Engineer: The target is holo-[acyl-carrier-protein] synthase from Actinomycetes: MTRLGVDVLGVDELSALLNRPWFRRFVYAEEEIATAADFGPTRAQEFLAGRFAGKEAVIKVLRLGVRAGVTPAQIAILRDPDGFPSVRLRGGAALRAAQLNIGAVHLSLAHKGNLVVAVAVATDAAEL

The starting nanobody, numbered sequentially, is: EVQLVESGGGLVQAGGSLRLSCVASGINSPVLILAWYRQPPGNERDWVATIWMWNDEVADSVKGRFTVSRDNAKNTLYLQMNSLEPEDTATYYCWDFDSGIWGQGTLVTVSS

Here is the predicted structure of the unmutated complex.
């Protein structure tokens, strides 16, 4: 079974939320925050908005119920050796993927002007 | 300060419907980020449904029977509960992610 999730976000839509300490801790993995800290303010905002859109697309694929203990931070969007987004699921997000028999989630991001678009595709776990 | 007030609970026969409301005040976020939890008698609180940013989801145990929605203009979160079962008997609480504040709860009793 193939599952898709799409999210479209204006880069500036998160500005107020990104200033809230709970939002950053709840939404972002440590690796994502560390990467953003190496950027200037404009690039950091664009980066964090892109990661948020990616997480939203993955949340739709997983039908993830965000709650205490099950957070978007558990959807870590890292970089593979070629620099492309690579999704690593952790904690409650990983448990949800296993519940749905999802083996991998693939992600692509695109930017145009103020907009970011994220597309997530899930593939089933391989049979042995 | 954030305040959450639930309403709409009551006694209903199995198979019936109820609509719960949670009115939020003191919210300074542009988007309501709220959840429904329930506490059955003698048990811990269980997650029921979340409105997260532009997404919503319900617990698998109530999928197809419960729907969560919101009206940002009224700062109100709703829980539409259909095909109610005795196992749905609980106090239902609204919870705000940002502040961590709980409402006082509204009791739902489903009789067989």
């Amino acid at each position: 079974m193939t599952r898709l999730g799409v999210d479209v976000l204006g880069v500036d839509e998160l500005s107020a939320l990104l200033n809230r300490p709970w939002f950053r801790r709840f939404v972002y993995a440590e690796e994502e925050i560390a990467t953003a800290a190496d950027f200037g303010p404009t690039r950091a905002q664009e980066f964090l908005a892109g990661r948020f859109a990616g997480k939203e697309a993955v949340i739709k694929v997983l039908r993830l119920g965000v709650r205490a203990g099950v957070t978007p931070a558990q959807i870590a969007i890292l970089r593979d050796p070629d620099g492309f987004p690579s999704v690593r699921l952790r904690g409650g997000a990983a448990l949800r993927a296993a519940q749905l028999n999802i083996g991998a989630v693939h992600l692509s991001l695109a930017h145009k002007g103020n907009l970011v678009v994220a597309v997530a595709v899930a593939t089933d776990a391989a049979e042995l | 300060e954030v305040q959450l007030v639930e309403s709409g609970g009551g006694l209903v026969q199995a198979g019936g419907s109820l609509r719960l409301s949670c009115v939020a005040s003191g919210i300074n976020s542009p988007v309501l980020i709220l959840a429904w939890y329930r506490q059955p008698p003698g048990n811990e609180r269980d997650w029921v449904a979340t409105i997260w940013m532009w997404n919503d989801e319900v617990a698998d145990s109530v999928k197809g029977r419960f729907t969560v929605s919101r009206d940002n203009a009224k700062n109100t979160l709703y829980l539409q509960m259909n095909s109610l079962e005795p196992e749905d008997t609980a106090t239902y609480y609204c919870w705000d992610f940002d502040s961590g504040i709980w409402g006082q709860g509204t009791l739902v009793t489903v009789s067989s």

Analyst: All structures and binding outcomes here come from computation, not measurement.

Engineer: What does Phe97Gly do in the binder's CDR3?

Analyst: It is predicted to strengthen binding. Phe97 lies against the target's Trp22, Phe26, Val66 and Arg67, while glycine only grazes Trp22. However, binder Leu32 gains contact with target Leu17, Trp22 and Phe23, so removing the ring may let CDR1 settle closer. Gly97 joins the baseline.

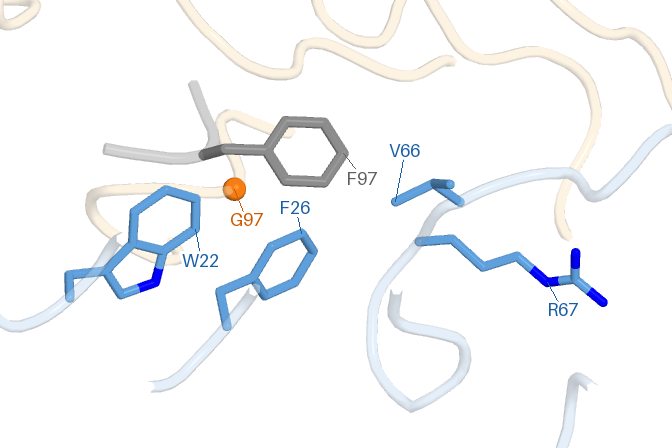
Phe97Gly beside target Trp22, Phe26, Val66 and Arg67, with the old side chain gray, the new orange and the target blue. Each close-up shows one of several predicted models, with close polar atoms joined by dashes; the description keeps to bonds found in a majority of the models.

Engineer: And Asn28Glu in CDR1?

Analyst: Predicted binding is essentially unchanged. A glancing contact with target Arg20 becomes a salt bridge, perhaps offset by the cost of stripping water from the charges. Asn28 stays.

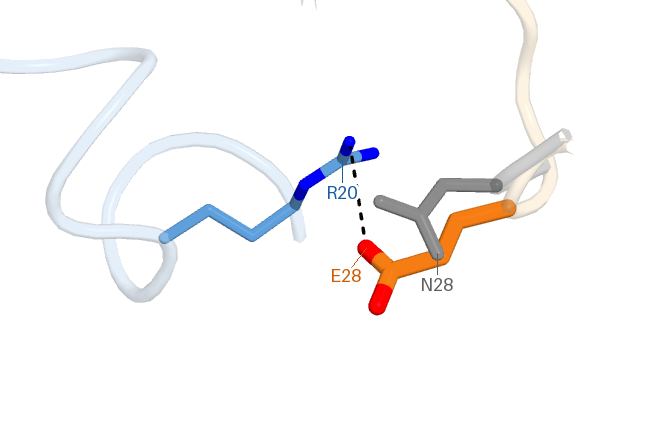
Asn28Glu beside target Arg20.

Engineer: What about Thr50Glu in CDR2?

Analyst: It is expected to hurt badly. Thr50 hydrogen-bonds to the backbone of target Val66, and with glutamate no reliable binding arrangement emerges. A longer, charged side chain probably cannot fit against that loop.

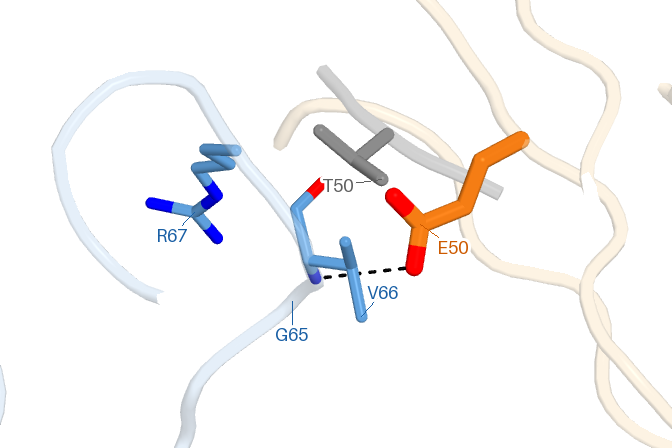
Thr50Glu beside target Gly65, Val66 and Arg67.

Engineer: Suppose we combine Trp52Leu and Glu57Ile in CDR2 with Asp98Thr in CDR3.

Analyst: That is far inferior by the score. The binder shifts, losing Trp52's hydrogen bond to target Glu56 and the salt bridges from Glu57 to target Arg63 and Asp98 to target Arg20. Leu52 and Ile57 land around target Phe26, and CDR1 loses hydrophobic contacts. No single mutation can be blamed.

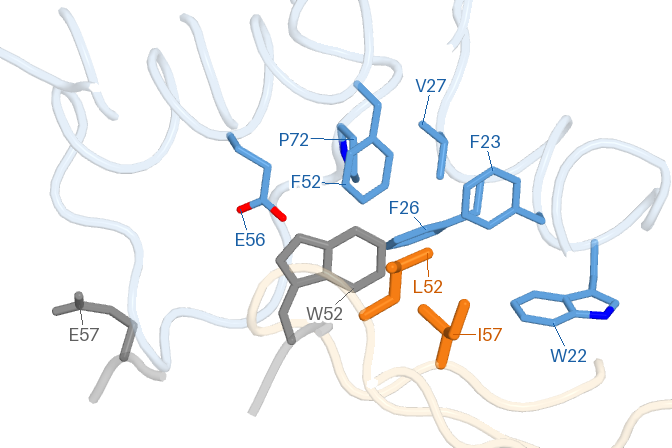
Trp52Leu and Glu57Ile with target Trp22, Phe23, Phe26, Val27, Phe52, Glu56 and Pro72.

Engineer: How does Asp98Glu fare?

Analyst: It is expected to help. Both acids pair with target Arg20 and rest against target Trp22, but binder Leu32 now also touches Arg20. The extra reach may give the salt bridge a more comfortable geometry. Glu98 is carried forward.

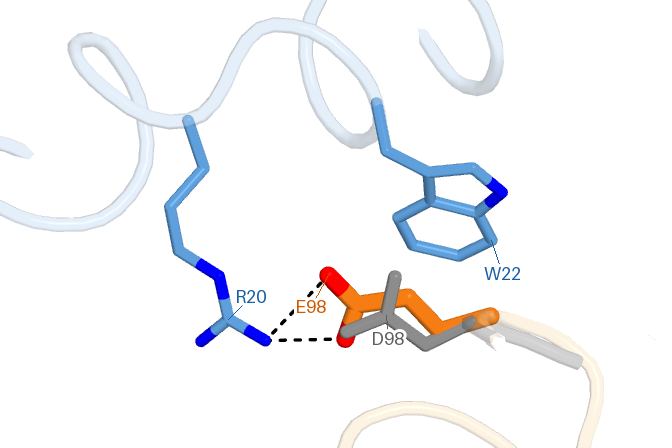
Asp98Glu beside target Arg20 and Trp22.

Engineer: Next, Ile33Val in CDR1, with Trp52Leu and Met53Phe in CDR2?

Analyst: Together they are predicted to weaken binding. Val33 loses target Val66, and Phe53 touches target Leu17 instead of target Phe52. Leu52 keeps only Val66 from the tryptophan's broad hydrophobic patch. Reduced packing is a plausible cause, and the baseline stands.

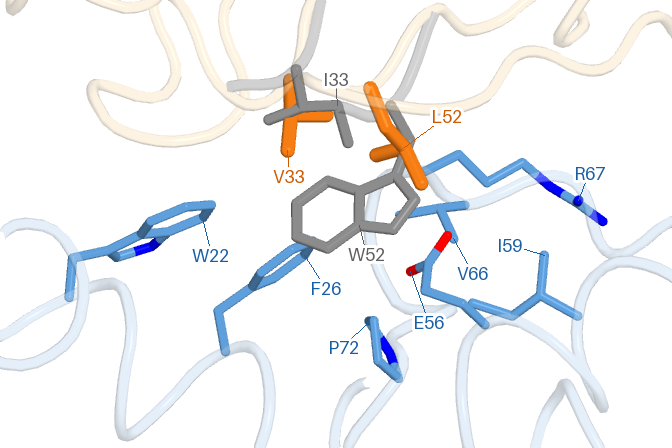
Trp52Leu and Ile33Val with target Trp22, Phe26, Glu56, Val66 and Pro72.

Engineer: What about Pro30Asp and Leu32Asp in CDR1, plus Glu98Thr?

Analyst: This round is expected to hurt severely, leaving no dependable model of the complex. In the baseline, Pro30 and Leu32 cover target Leu17, and Leu32 also meets Trp22 and Phe23. Aspartates likely suit that greasy surface poorly, and threonine cannot replace Glu98's salt bridge.

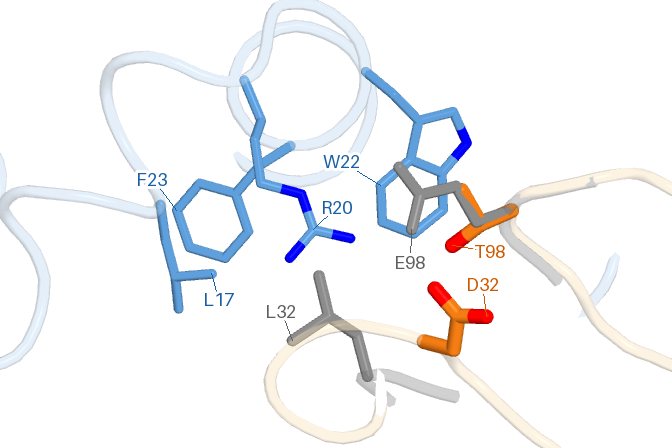
Glu98Thr and Leu32Asp, overlaid on the baseline pose, with target Leu17, Arg20, Trp22 and Phe23.

Engineer: And Trp52Leu by itself?

Analyst: It is inferior by the score. Tryptophan spans the target's Phe26, Val27, Phe52, Val66 and Pro72 and hydrogen-bonds to Glu56. Leucine reaches only Val66, and binder Met53 also loses target Phe52. Binder Tyr37 gains a hydrogen bond to target Ala68's backbone, apparently too little to compensate.

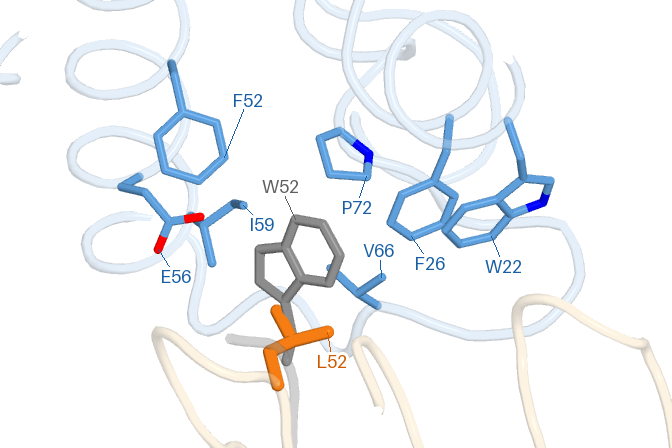
Trp52Leu with target Trp22, Phe26, Phe52, Glu56, Ile59, Val66 and Pro72.

Engineer: What happens with Leu32Asp, Met53Asp and Glu98Thr?

Analyst: They are predicted to weaken binding greatly, with no credible placement of the nanobody. Acids replace Leu32 and Met53, which both touch hydrophobic target residues, and the charge partnering target Arg20 disappears. Any of these could be responsible.

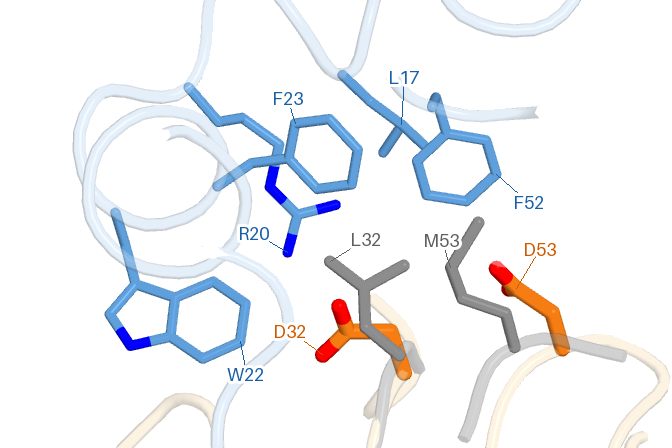
Leu32Asp and Met53Asp, superimposed on the baseline pose, with target Leu17, Arg20, Trp22, Phe23 and Phe52.

Engineer: How about Met53Phe alone?

Analyst: It is about level by the score. The ring keeps methionine's contact with target Phe52 and adds Leu17, but binder Pro30 and Leu32 lose their interactions with target Arg20. Gains and losses may cancel, and Met53 remains.

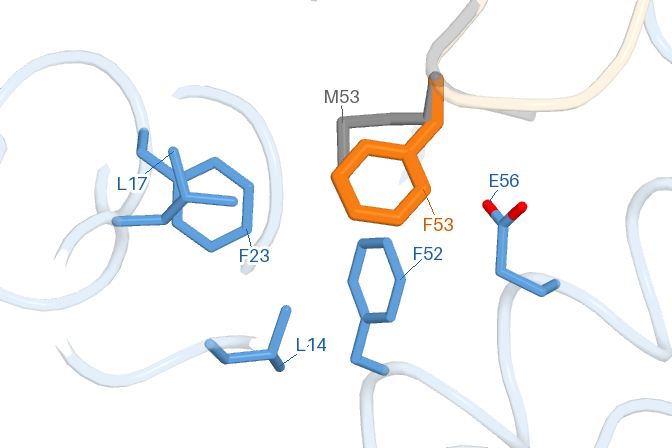
Met53Phe with target Leu14, Leu17, Phe23, Phe52 and Glu56.

Engineer: Now Pro30Gln, Thr50Ile and Glu98Gln together?

Analyst: The combination is far inferior by the score, and its binding arrangement is uncertain. Isoleucine lacks the hydroxyl that Thr50 can offer target Val66, Gln98 lacks the charge for target Arg20, and losing proline may loosen CDR1 beside target Leu17. Their effects cannot be separated.

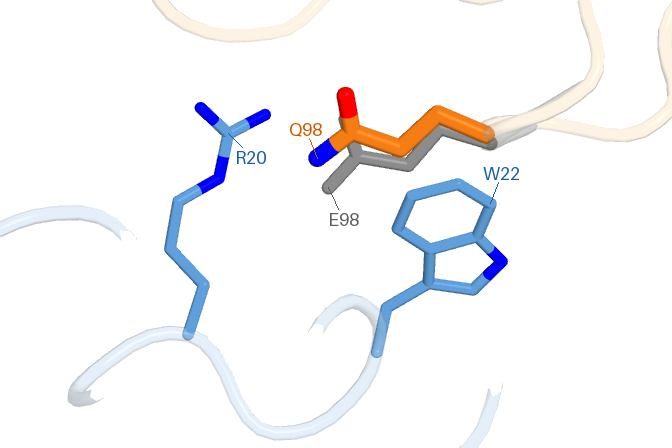
Glu98Gln, laid onto the baseline pose, beside target Arg20 and Trp22.

Engineer: What does Ile33Val do alone?

Analyst: It is expected to make little difference. Valine gives up target Trp22 but keeps Phe26 and Val66, suggesting that a slightly smaller branched side chain suffices. The baseline retains Ile33.

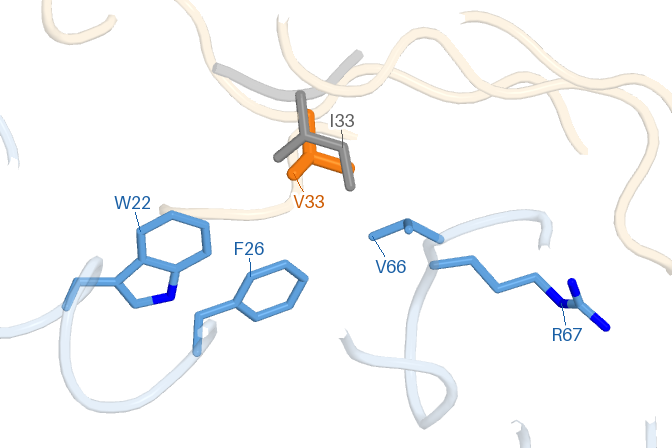
Ile33Val with target Trp22, Phe26, Val66 and Arg67.

Engineer: And Thr50Tyr?

Analyst: Binding is predicted to weaken sharply. Threonine both touches target Val66 and bonds to its backbone, whereas tyrosine yields no trustworthy complex. It has a hydroxyl too, but on a bulky ring, so space is probably tight here.

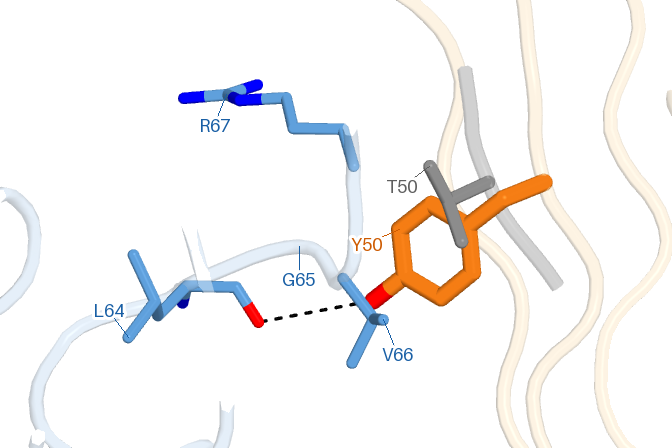
Thr50Tyr beside target Leu64, Gly65, Val66 and Arg67.

Engineer: What about Trp52Val?

Analyst: It is expected to hurt a great deal, with no convincing docked structure. Valine is shorter even than leucine and presumably leaves the space between target Phe26, Phe52 and Val66 unfilled, with no hydrogen bond to Glu56.

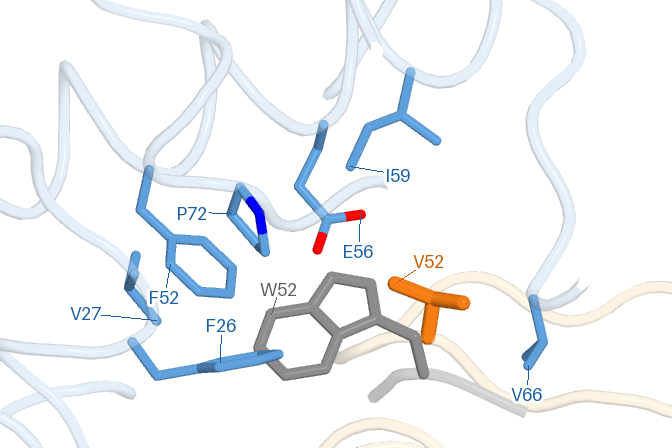
Trp52Val with target Phe26, Val27, Phe52, Glu56, Ile59, Val66 and Pro72.

Engineer: Suppose CDR2 takes Trp52Leu, Met53Phe and Trp54Lys together.

Analyst: That is superior by the score, and it becomes the baseline. Leu52 again touches only target Val66, but Phe53 now nestles among the target's Leu9, Leu14, Leu17 and Phe52. Binder Leu32 extends to target Phe26 and Phe52, both formerly covered by Trp52. Lys54 merely brushes target Glu13, where Trp54 lay against target Phe52.

Alone, Trp52Leu is predicted to hurt and Met53Phe to be neutral. Removing Trp54 may make room for this repacking, but Trp54Lys never appears alone, so the credit belongs to the combination.

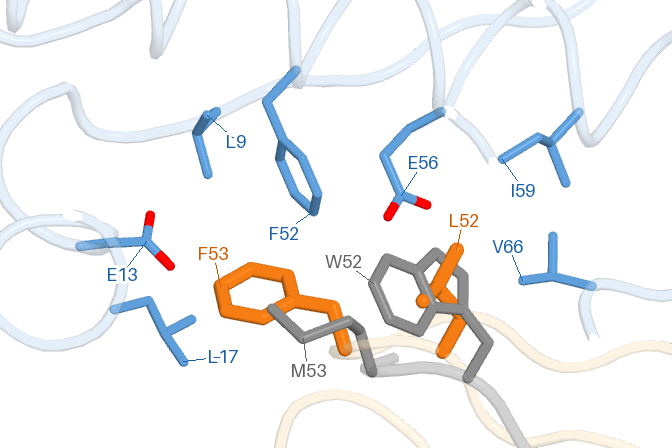
Trp52Leu and Met53Phe with target Leu9, Glu13, Leu17, Phe52, Glu56, Ile59 and Val66.

Engineer: How does Ile33Phe compare with that baseline?

Analyst: It is predicted to weaken binding. The ring keeps the target's Trp22, Phe26 and Val66 and adds Arg67, but binder Pro30 loses target Ala16, Leu17 and its backbone hydrogen bond to Arg20. The extra bulk may lever CDR1 away, so Ile33 stays.

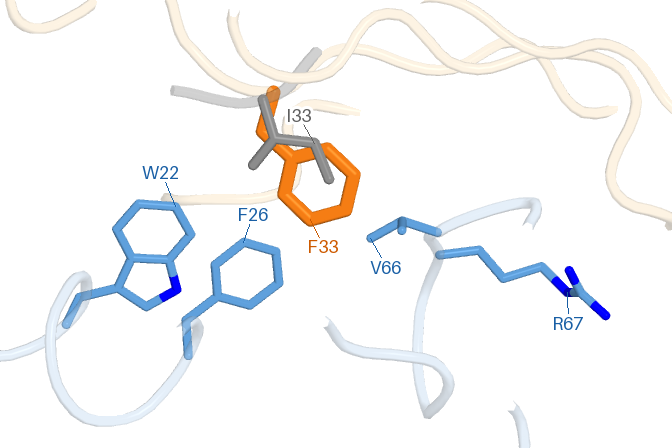
Ile33Phe with target Trp22, Phe26, Val66 and Arg67.

Engineer: And Ser29Val and Ile33Ala in CDR1, with Glu98Arg?

Analyst: They are far inferior by the score. Val29, like serine, hardly meets target Arg20, and Ala33 keeps only target Phe26. Arg98 still touches target Trp22 but loses the salt bridge and may repel Arg20. Binder Pro30 and Leu32 also leave target Leu17. Lost packing and reversed charge could both contribute.

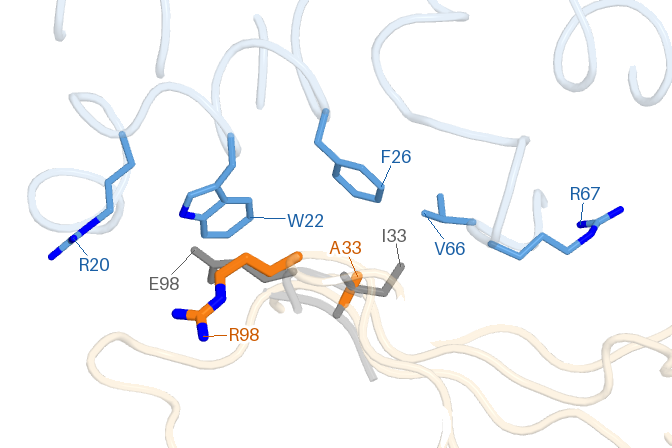
Ile33Ala and Glu98Arg with target Arg20, Trp22, Phe26, Val66 and Arg67.

Engineer: Which design is best overall?

Analyst: The one carrying Phe97Gly, Asp98Glu, Trp52Leu, Met53Phe and Trp54Lys. It is far superior to the start by the score, with a confidently modelled interface.

Its sequence is: EVQLVESGGGLVQAGGSLRLSCVASGINSPVLILAWYRQPPGNERDWVATILFKNDEVADSVKGRFTVSRDNAKNTLYLQMNSLEPEDTATYYCWDGESGIWGQGTLVTVSS

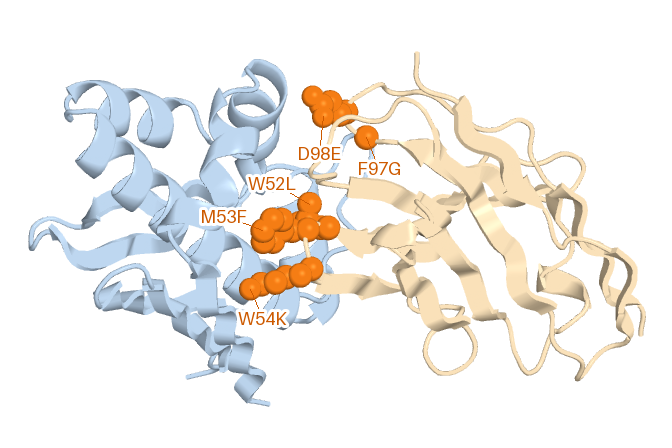
The final complex, with the target pale blue, the binder pale orange and side chains that differ from the start as orange spheres.

Engineer: So what does this target want from a binder?

Analyst: The predictions favor hydrophobic cover for its Leu17, Trp22, Phe23, Phe26, Phe52 and Val66, supplied by binder Pro30, Leu32, a medium branched residue at 33, and CDR2. Binder position 52 prefers tryptophan unless its neighbors change too, as with Leu52, Phe53 and Lys54. Position 50 favors small, hydrogen-bonding threonine, and 97 favors glycine over phenylalanine.

Around that core, the modelled interface uses acids against target arginines: Glu98 with Arg20, Glu57 with Arg63, and Asp60 with Arg63 and Arg96, though only position 98 is varied alone. The predictions argue against long or bulky residues at 50, phenylalanine at 33 and shrinking 52 in isolation. From combined mutations only, they also disfavor acids on the hydrophobic core and losing the negative charge at 98.